# An antibody Fv against an Spx/MgsR regulator, mutation by mutation

Our starting design was an antibody Fv sitting on a largely helical, acid-rich face of its target, an Spx/MgsR family RNA polymerase-binding regulatory protein from a Chloroflexia bacterium.

The target: MIDAWIYSSCSSCKSTEAMLRDSGIAFNRRDFFKERFSRDELASLLSQAGLTTGDVLSRRSKVYQSRQDEIDQLDDDALLALMIEEPTLLRRPIVIGDGGVVIGHNPGQLEALISANHDNPVLSKE

The starting Fv: VH: QVQLQQSGAELSKPGASVKMSCKASGYNINSNLLHWIKQRPGQGLEWIGYIVPLVGVTEYNQNFKDKATLTADKSSSTAYMELSSLTSEDSAVYYCARGKGGFDYWGQGTTLTVSS VL: DIQLTQSPSSLAVSAGDNVTMSCKSSQSLQLLARNYNGLAWYQQKPGQSPKLLIYWASTRYSGVPDRFTGSGSGTDFTLTISRVQVEDLAIYYCHQSNYGGTFGGGTKLEIK

All structures and binding effects here were computed, and would need experiments to confirm them. Numbering is sequential along each chain. I'll mark binder residues VH or VL, so the rest are the target's, and call the best design so far the parent.

VH made most of the contacts. Its first CDR loop reached Gln73, Asp75 and Asp77, while its second covered a hydrophobic patch of Leu74, Ala78, Ala81 and Leu82. VH Glu59 and VH Lys74 formed salt bridges with Arg39 and Glu70, respectively, and the third VL loop held Asp40.

## 1. VH Leu33Ile, VL Leu31Met, VL Tyr99Gln

VH Leu33 rested against Asp77, VL Leu31 grazed Ser44 and Ser47, and VL Tyr99 held Asp40 through packing and a backbone hydrogen bond. The mutations were predicted to compromise affinity. The isoleucine added Arg39, the methionine met Asp40 and Glu41, and the glutamine let go. The pose shifted, breaking VH hydrogen bonds to Gln73 and Arg39, which perhaps outweighed the new ones formed.

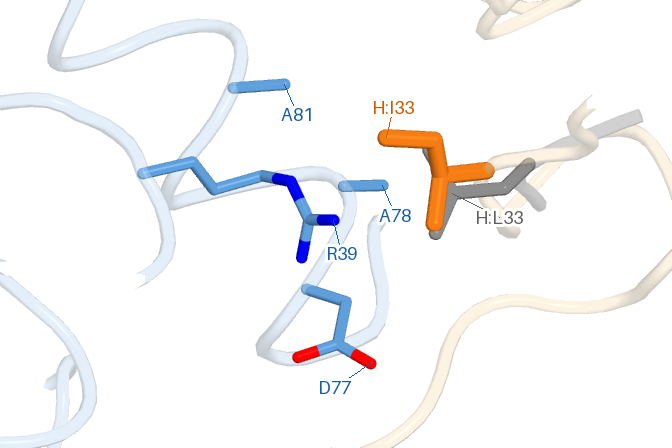
VH Leu33Ile, old side chain gray and new orange, with target Arg39, Asp77, Ala78 and Ala81 in blue. Dashes in these pictures mark polar contacts in a single prediction; the description keeps to bonds found in a majority of the models.

## 2. VH Asn32Lys, VH Val55Glu

VH Asn32 hydrogen-bonded to Asp75, and VH Val55 lay against Arg67 and Leu82. The computed verdict on this mutant: severely destabilizing for binding. No reliable pose emerged, though pushing a charge against the hydrophobic patch was a plausible cost.

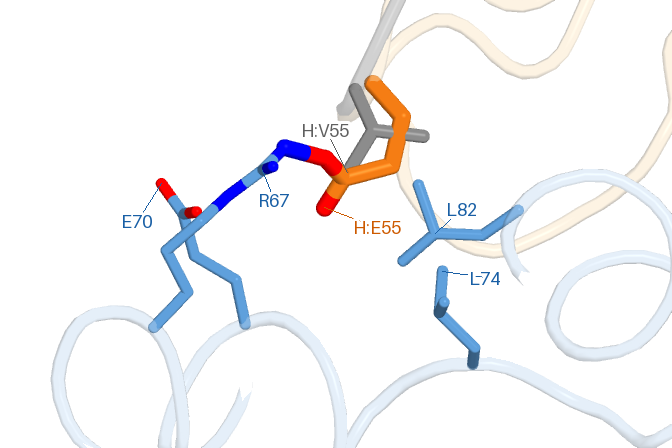
VH Val55Glu with target Arg67, Glu70, Leu74 and Leu82.

## 3. VH Leu33Ile, VH Leu54Tyr, VL Leu32Ala

VH Leu33 touched Asp77, VH Leu54 covered Glu70 and Leu74, and VL Leu32 brushed Ser47. These mutations greatly weakened predicted binding. The Fv could not be placed with confidence, leaving no contacts to explain why.

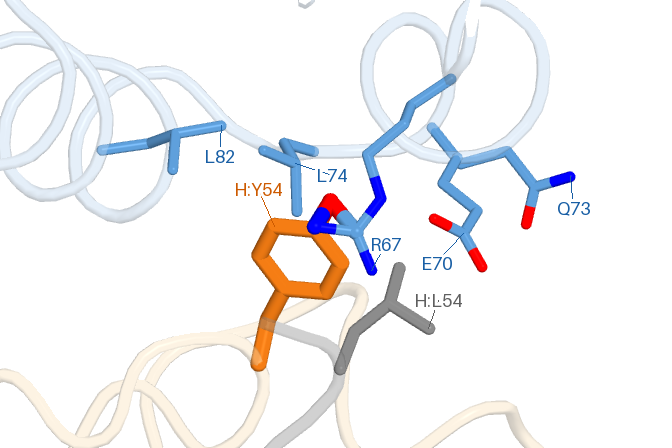
VH Leu54Tyr with target Glu70, Gln73 and Leu74.

## 4. VH Ser31Glu, VH Tyr50Glu, VL Leu32Ile

VH Ser31 bonded to the Gln73 and Asp75 backbones, VH Tyr50 bonded to Arg39 and covered Ala81, and VL Leu32 skimmed Ser47. With these mutations, modelled binding came out weaker than the parent's. VH Glu50 gained a salt bridge to Arg39, and VL Ile32 a backbone hydrogen bond to Ser47. Apparently neither repaid the lost Ala81 packing and Gln73 bond.

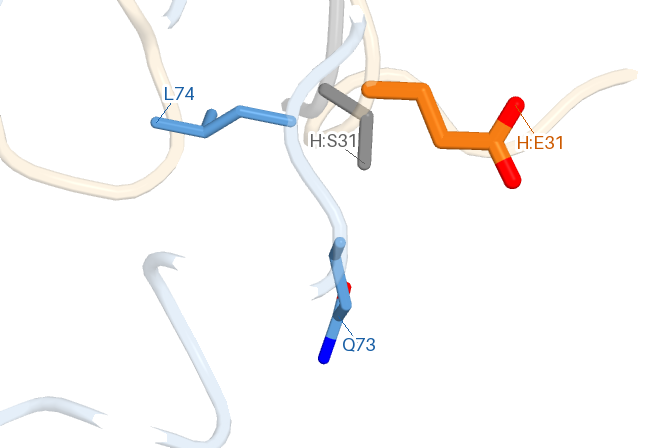
VH Ser31Glu with target Gln73 and Leu74.

## 5. VL Leu31Phe, VL Gly100Trp

VL Leu31 lightly met Ser44 and Ser47, while the VL Gly100 backbone bonded to Asp40. The pair appeared detrimental to predicted binding. The phenylalanine leaned on Ser47, and the tryptophan traded Asp40 for Arg39 and Asp77. The pose moved, probably to accommodate the bulk, and VH lost polar links to Arg39, Glu70 and Gln73.

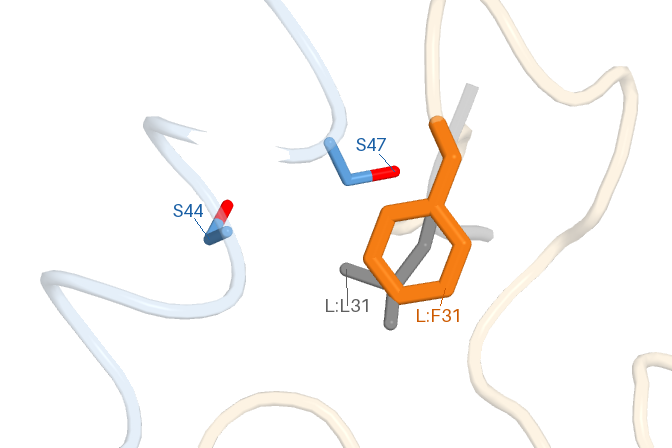
VL Leu31Phe with target Ser44 and Ser47.

## 6. VH Asn32Ser, VL Tyr36Arg

VH Asn32 bonded to Asp75, whereas VL Tyr36 had no lasting contact. Binding after these mutations improved, as a prediction, and this mutant became the parent. Yet the serine only grazed Asp75 and Ala78, the arginine found no stable partner, and VH Asn28 lost its Gln73 bond. The contacts did not explain the gain, though added positive charge may have suited this acidic surface.

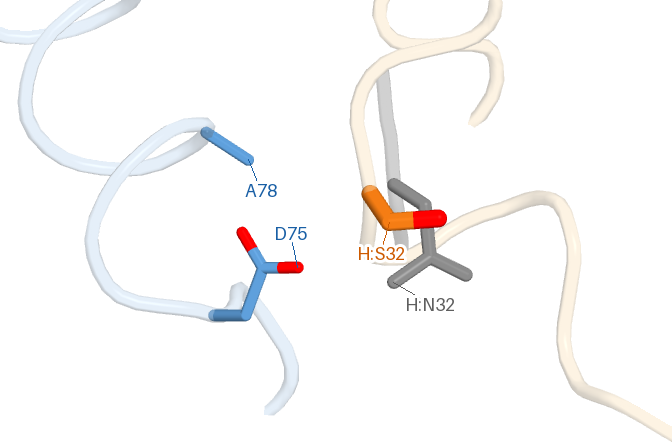
VH Asn32Ser with target Asp75 and Ala78.

## 7. VH Ser31Asp, VH Tyr50Asn, VL Asn98Thr

In the new parent, VH Ser31 shared a backbone bond with Asp75, VH Tyr50 covered Ala81, and VL Asn98 brushed Asp40. The mutations sharply compromised predicted affinity. The backbone bond survived, but VH Asn50 merely skimmed Arg39, and VH Val57 slipped off Leu82. Thinner cover of the hydrophobic patch was a likely cause.

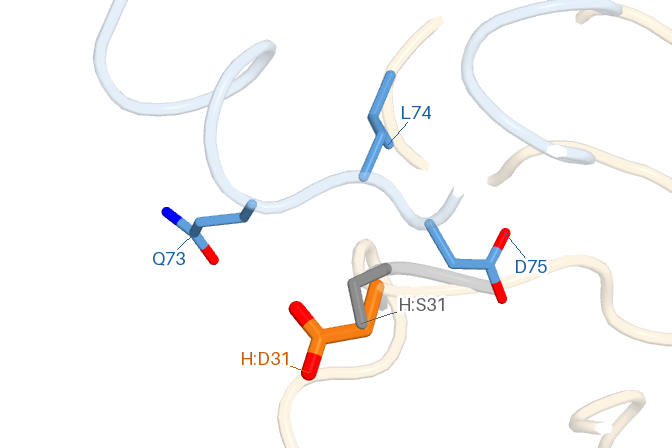
VH Ser31Asp with target Gln73, Leu74 and Asp75.

## 8. VH Ser31Gly, VH Gly99Tyr, VL Ala33Asp

VH Ser31 had its Asp75 bond, VH Gly99 grazed Asp77, and VL Ala33 grazed Ser47 and Gln48. The computed verdict: roughly neutral for binding, so the parent stayed. Glycine kept the bond, which needed no side chain, the tyrosine settled against Asp77, and the aspartate remained peripheral. The extra packing seemingly added little.

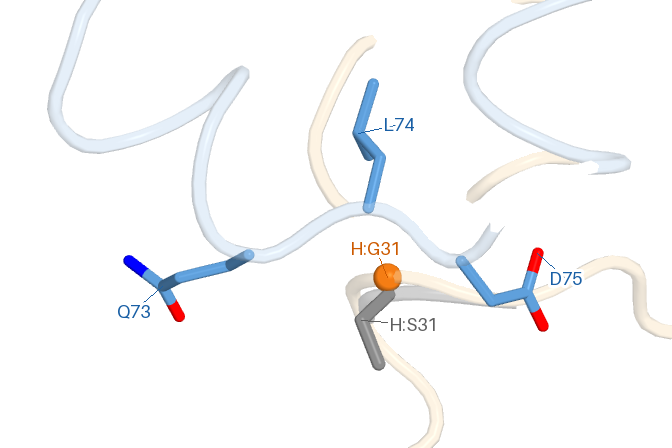
VH Ser31Gly with target Gln73, Leu74 and Asp75.

## 9. VH Tyr50His, VH Leu54Pro, VL Gly100Glu

VH Tyr50 sat on Ala81, VH Leu54 spanned Glu70, Gln73 and Leu74, and VL Gly100 now lacked a regular partner. These mutations weakened modelled binding. New hydrogen bonds reached Arg67, Gln73 and Asp75, but the histidine scarcely reached Ala81, VH Val52 left Ala78, and VH Val57 left Ala81. Although VH Leu33 picked up Ala81, the second loop's packing seemed to matter more.

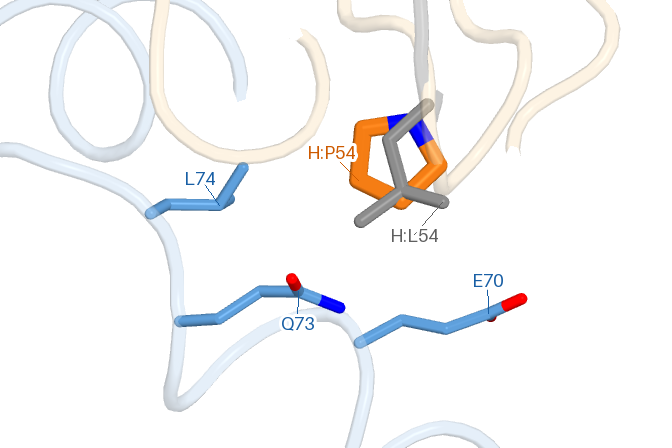
VH Leu54Pro with target Glu70, Gln73 and Leu74.

## 10. VH Leu54Trp, VH Val57Ile, VL Tyr99Phe

VH Leu54 lay across Glu70, Gln73 and Leu74, VH Val57 across Ala81, Leu82 and Glu85, and the VL Tyr99 backbone bonded to Asp40. With these mutations, predicted binding came out far weaker than the parent's. There was no trustworthy pose. As in mutant 3, an aromatic ring at VH 54 may have fitted poorly, though neither mutant isolated it.

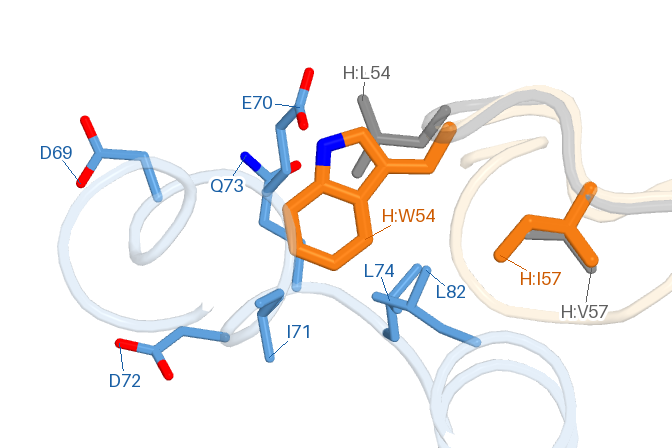
VH Leu54Trp and VH Val57Ile, overlaid on the parent's pose, with target Glu70, Gln73, Leu74 and Leu82.

## 11. VH Val57Leu, VL Gly38Ser, VL Tyr99Lys

VH Val57 touched Ala81, Leu82 and Glu85, VL Gly38 had no persistent contact, and VL Tyr99 bonded to Asp40. The trio appeared beneficial to predicted binding, and became the parent. The leucine kept all three neighbours. The lysine released Asp40, but VL Ser38 nestled against it and VL Ser97 hydrogen-bonded to it. VH Gly101 also bonded to Asp77 and VL Leu31 met Glu41, while the Glu70 salt bridge disappeared. That broader grip may explain the gain, with no single mutation taking credit.

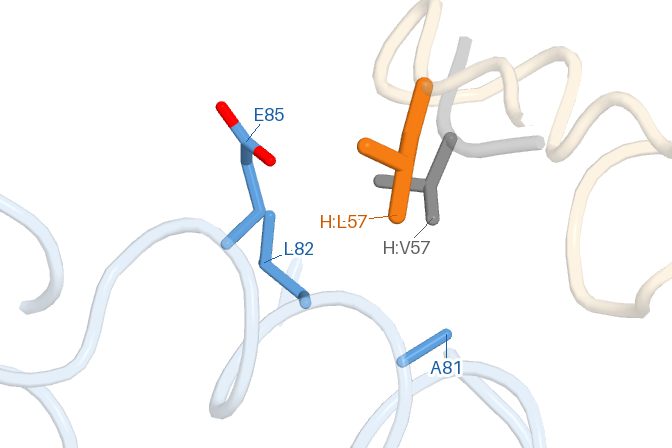
VH Val57Leu with target Ala81, Leu82 and Glu85.

## 12. VH Ser31Gly, VH Gly102Thr, VL Asn35Thr

VH Ser31 now engaged Gln73, Leu74 and Asp75, VH Gly102 had no settled contact, and VL Asn35 brushed Gln48. Binding after these mutations was predicted to be reduced. Neither threonine gained anything, and VH Gly31 kept only the Asp75 bond. Serine did more in this parent than in mutant 8's, perhaps making its removal costlier.

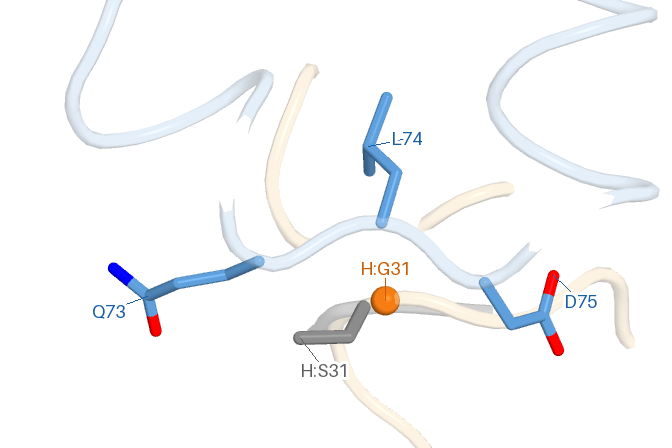
VH Ser31Gly with target Gln73, Leu74 and Asp75.

## 13. VH Gly99Tyr, VL Ala33Asp

VH Gly99 just reached Asp77, and VL Ala33 just reached Gln48. The mutations spared predicted affinity without raising it, and were not kept. The tyrosine met Arg39 and bonded to Asp40, and the aspartate lay against Ser44 and Gln48. However, VH Gly101 lost its Asp77 bond, possibly cancelling those gains.

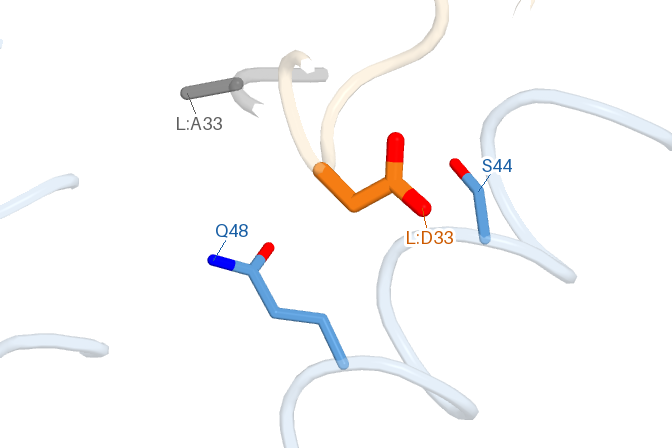
VL Ala33Asp with target Ser44 and Gln48.

## 14. VH Asn30Asp, VL Arg36Asn, VL Asn98Asp

VH Asn30 grazed Leu74, VL Arg36 by now bonded to Ser47, and VL Asn98 to the target's Ser38. The computed verdict: destabilizing for binding. VL Asn36 switched to Ser44, VL Asp98 lost its bond, VH Asp30 disengaged, and VL Leu32 left Leu45. Each mutation also made the Fv more negative, probably unwelcome on this surface.

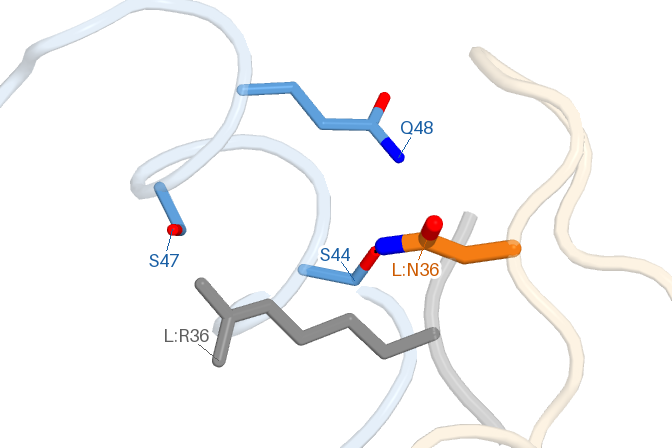
VL Arg36Asn with target Ser44, Ser47 and Gln48.

## 15. VH Leu33His, VH Val55Ile, VH Gly99Asp

VH Leu33 contacted Arg39, Asp77 and Ala78, VH Val55 held Arg67 and Leu74, and VH Gly99 skimmed Asp77. These mutations drastically weakened predicted binding. Without a dependable pose, I can only suggest disturbed packing or repulsion from Asp77.

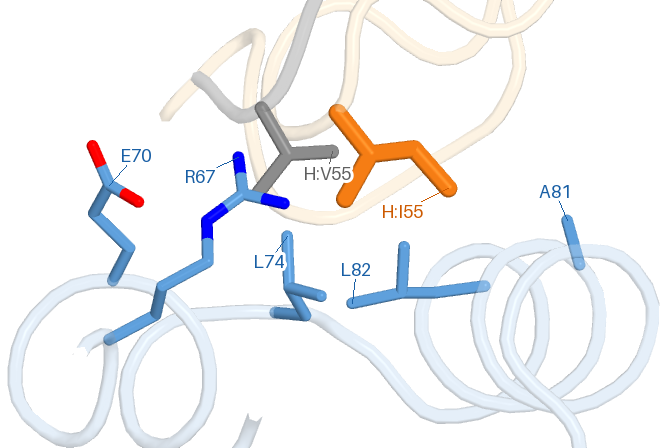
VH Val55Ile, overlaid on the parent's pose, with target Arg67, Leu74 and Leu82.

## 16. VH Gly99Lys, VH Gly101Asp

VH Gly99 brushed Asp77, and the VH Gly101 backbone bonded to it. With these mutations, computed binding came out weaker than the parent's. The lysine formed a salt bridge with Asp40 but sat near positive Arg39, and the aspartate lost the Asp77 bond. Those penalties likely outweighed the bridge.

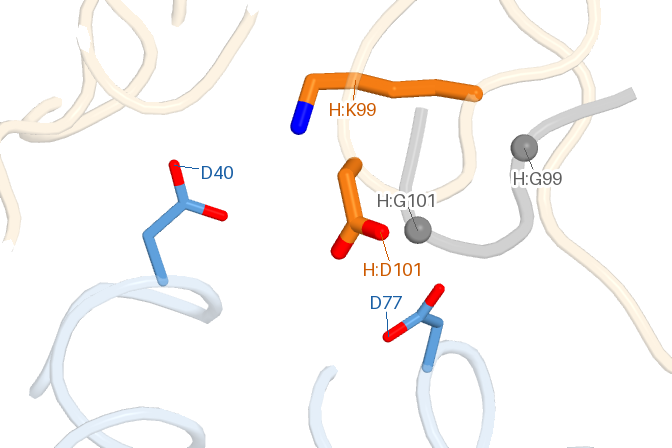
VH Gly99Lys and VH Gly101Asp with target Asp40 and Asp77.

## What the target wanted

The best design was mutant 11, with predicted binding far better than at the start. It carried VH Asn32Ser, VH Val57Leu, VL Tyr36Arg, VL Gly38Ser and VL Tyr99Lys.

Its sequence: VH: QVQLQQSGAELSKPGASVKMSCKASGYNINSSLLHWIKQRPGQGLEWIGYIVPLVGLTEYNQNFKDKATLTADKSSSTAYMELSSLTSEDSAVYYCARGKGGFDYWGQGTTLTVSS VL: DIQLTQSPSSLAVSAGDNVTMSCKSSQSLQLLARNRNSLAWYQQKPGQSPKLLIYWASTRYSGVPDRFTGSGSGTDFTLTISRVQVEDLAIYYCHQSNKGGTFGGGTKLEIK

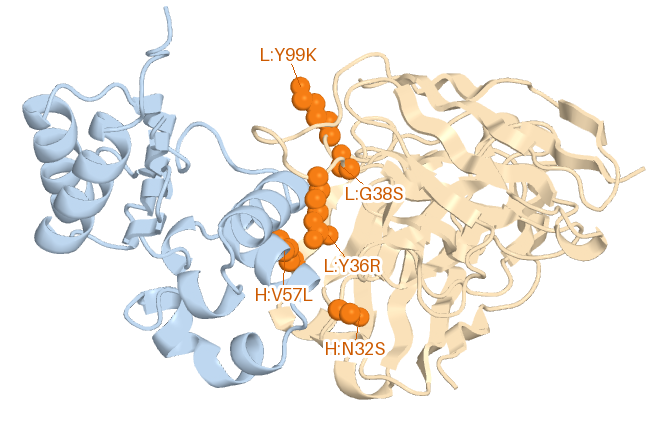
The final complex, target pale blue and binder pale orange, with side chains that differ from the start as orange spheres.

The predictions favored hydrophobic cover from Leu74 to Leu82, supplied by VH Leu33, VH Tyr50, VH Val52, VH Leu54, VH Val55 and VH Leu57. Around it they favored small residues making backbone bonds: VH Ser31 to Gln73 and Asp75, and VH Gly101 to Asp77. Alongside, VL Ser38 and VL Ser97 held Asp40, VL Leu31 and VL Leu32 added packing, and polar VL Arg36 and VL Asn98 bonded to the target's Ser47 and Ser38.

Because mutations always came in groups, the warnings remain inferences. The predictions disfavored replacing VH Leu33, VH Tyr50, VH Leu54 or VH Val55, adding bulk at VL 100, and piling on negative charge. Above all, they favored keeping the hydrophobic patch covered over trading that packing for new polar bonds.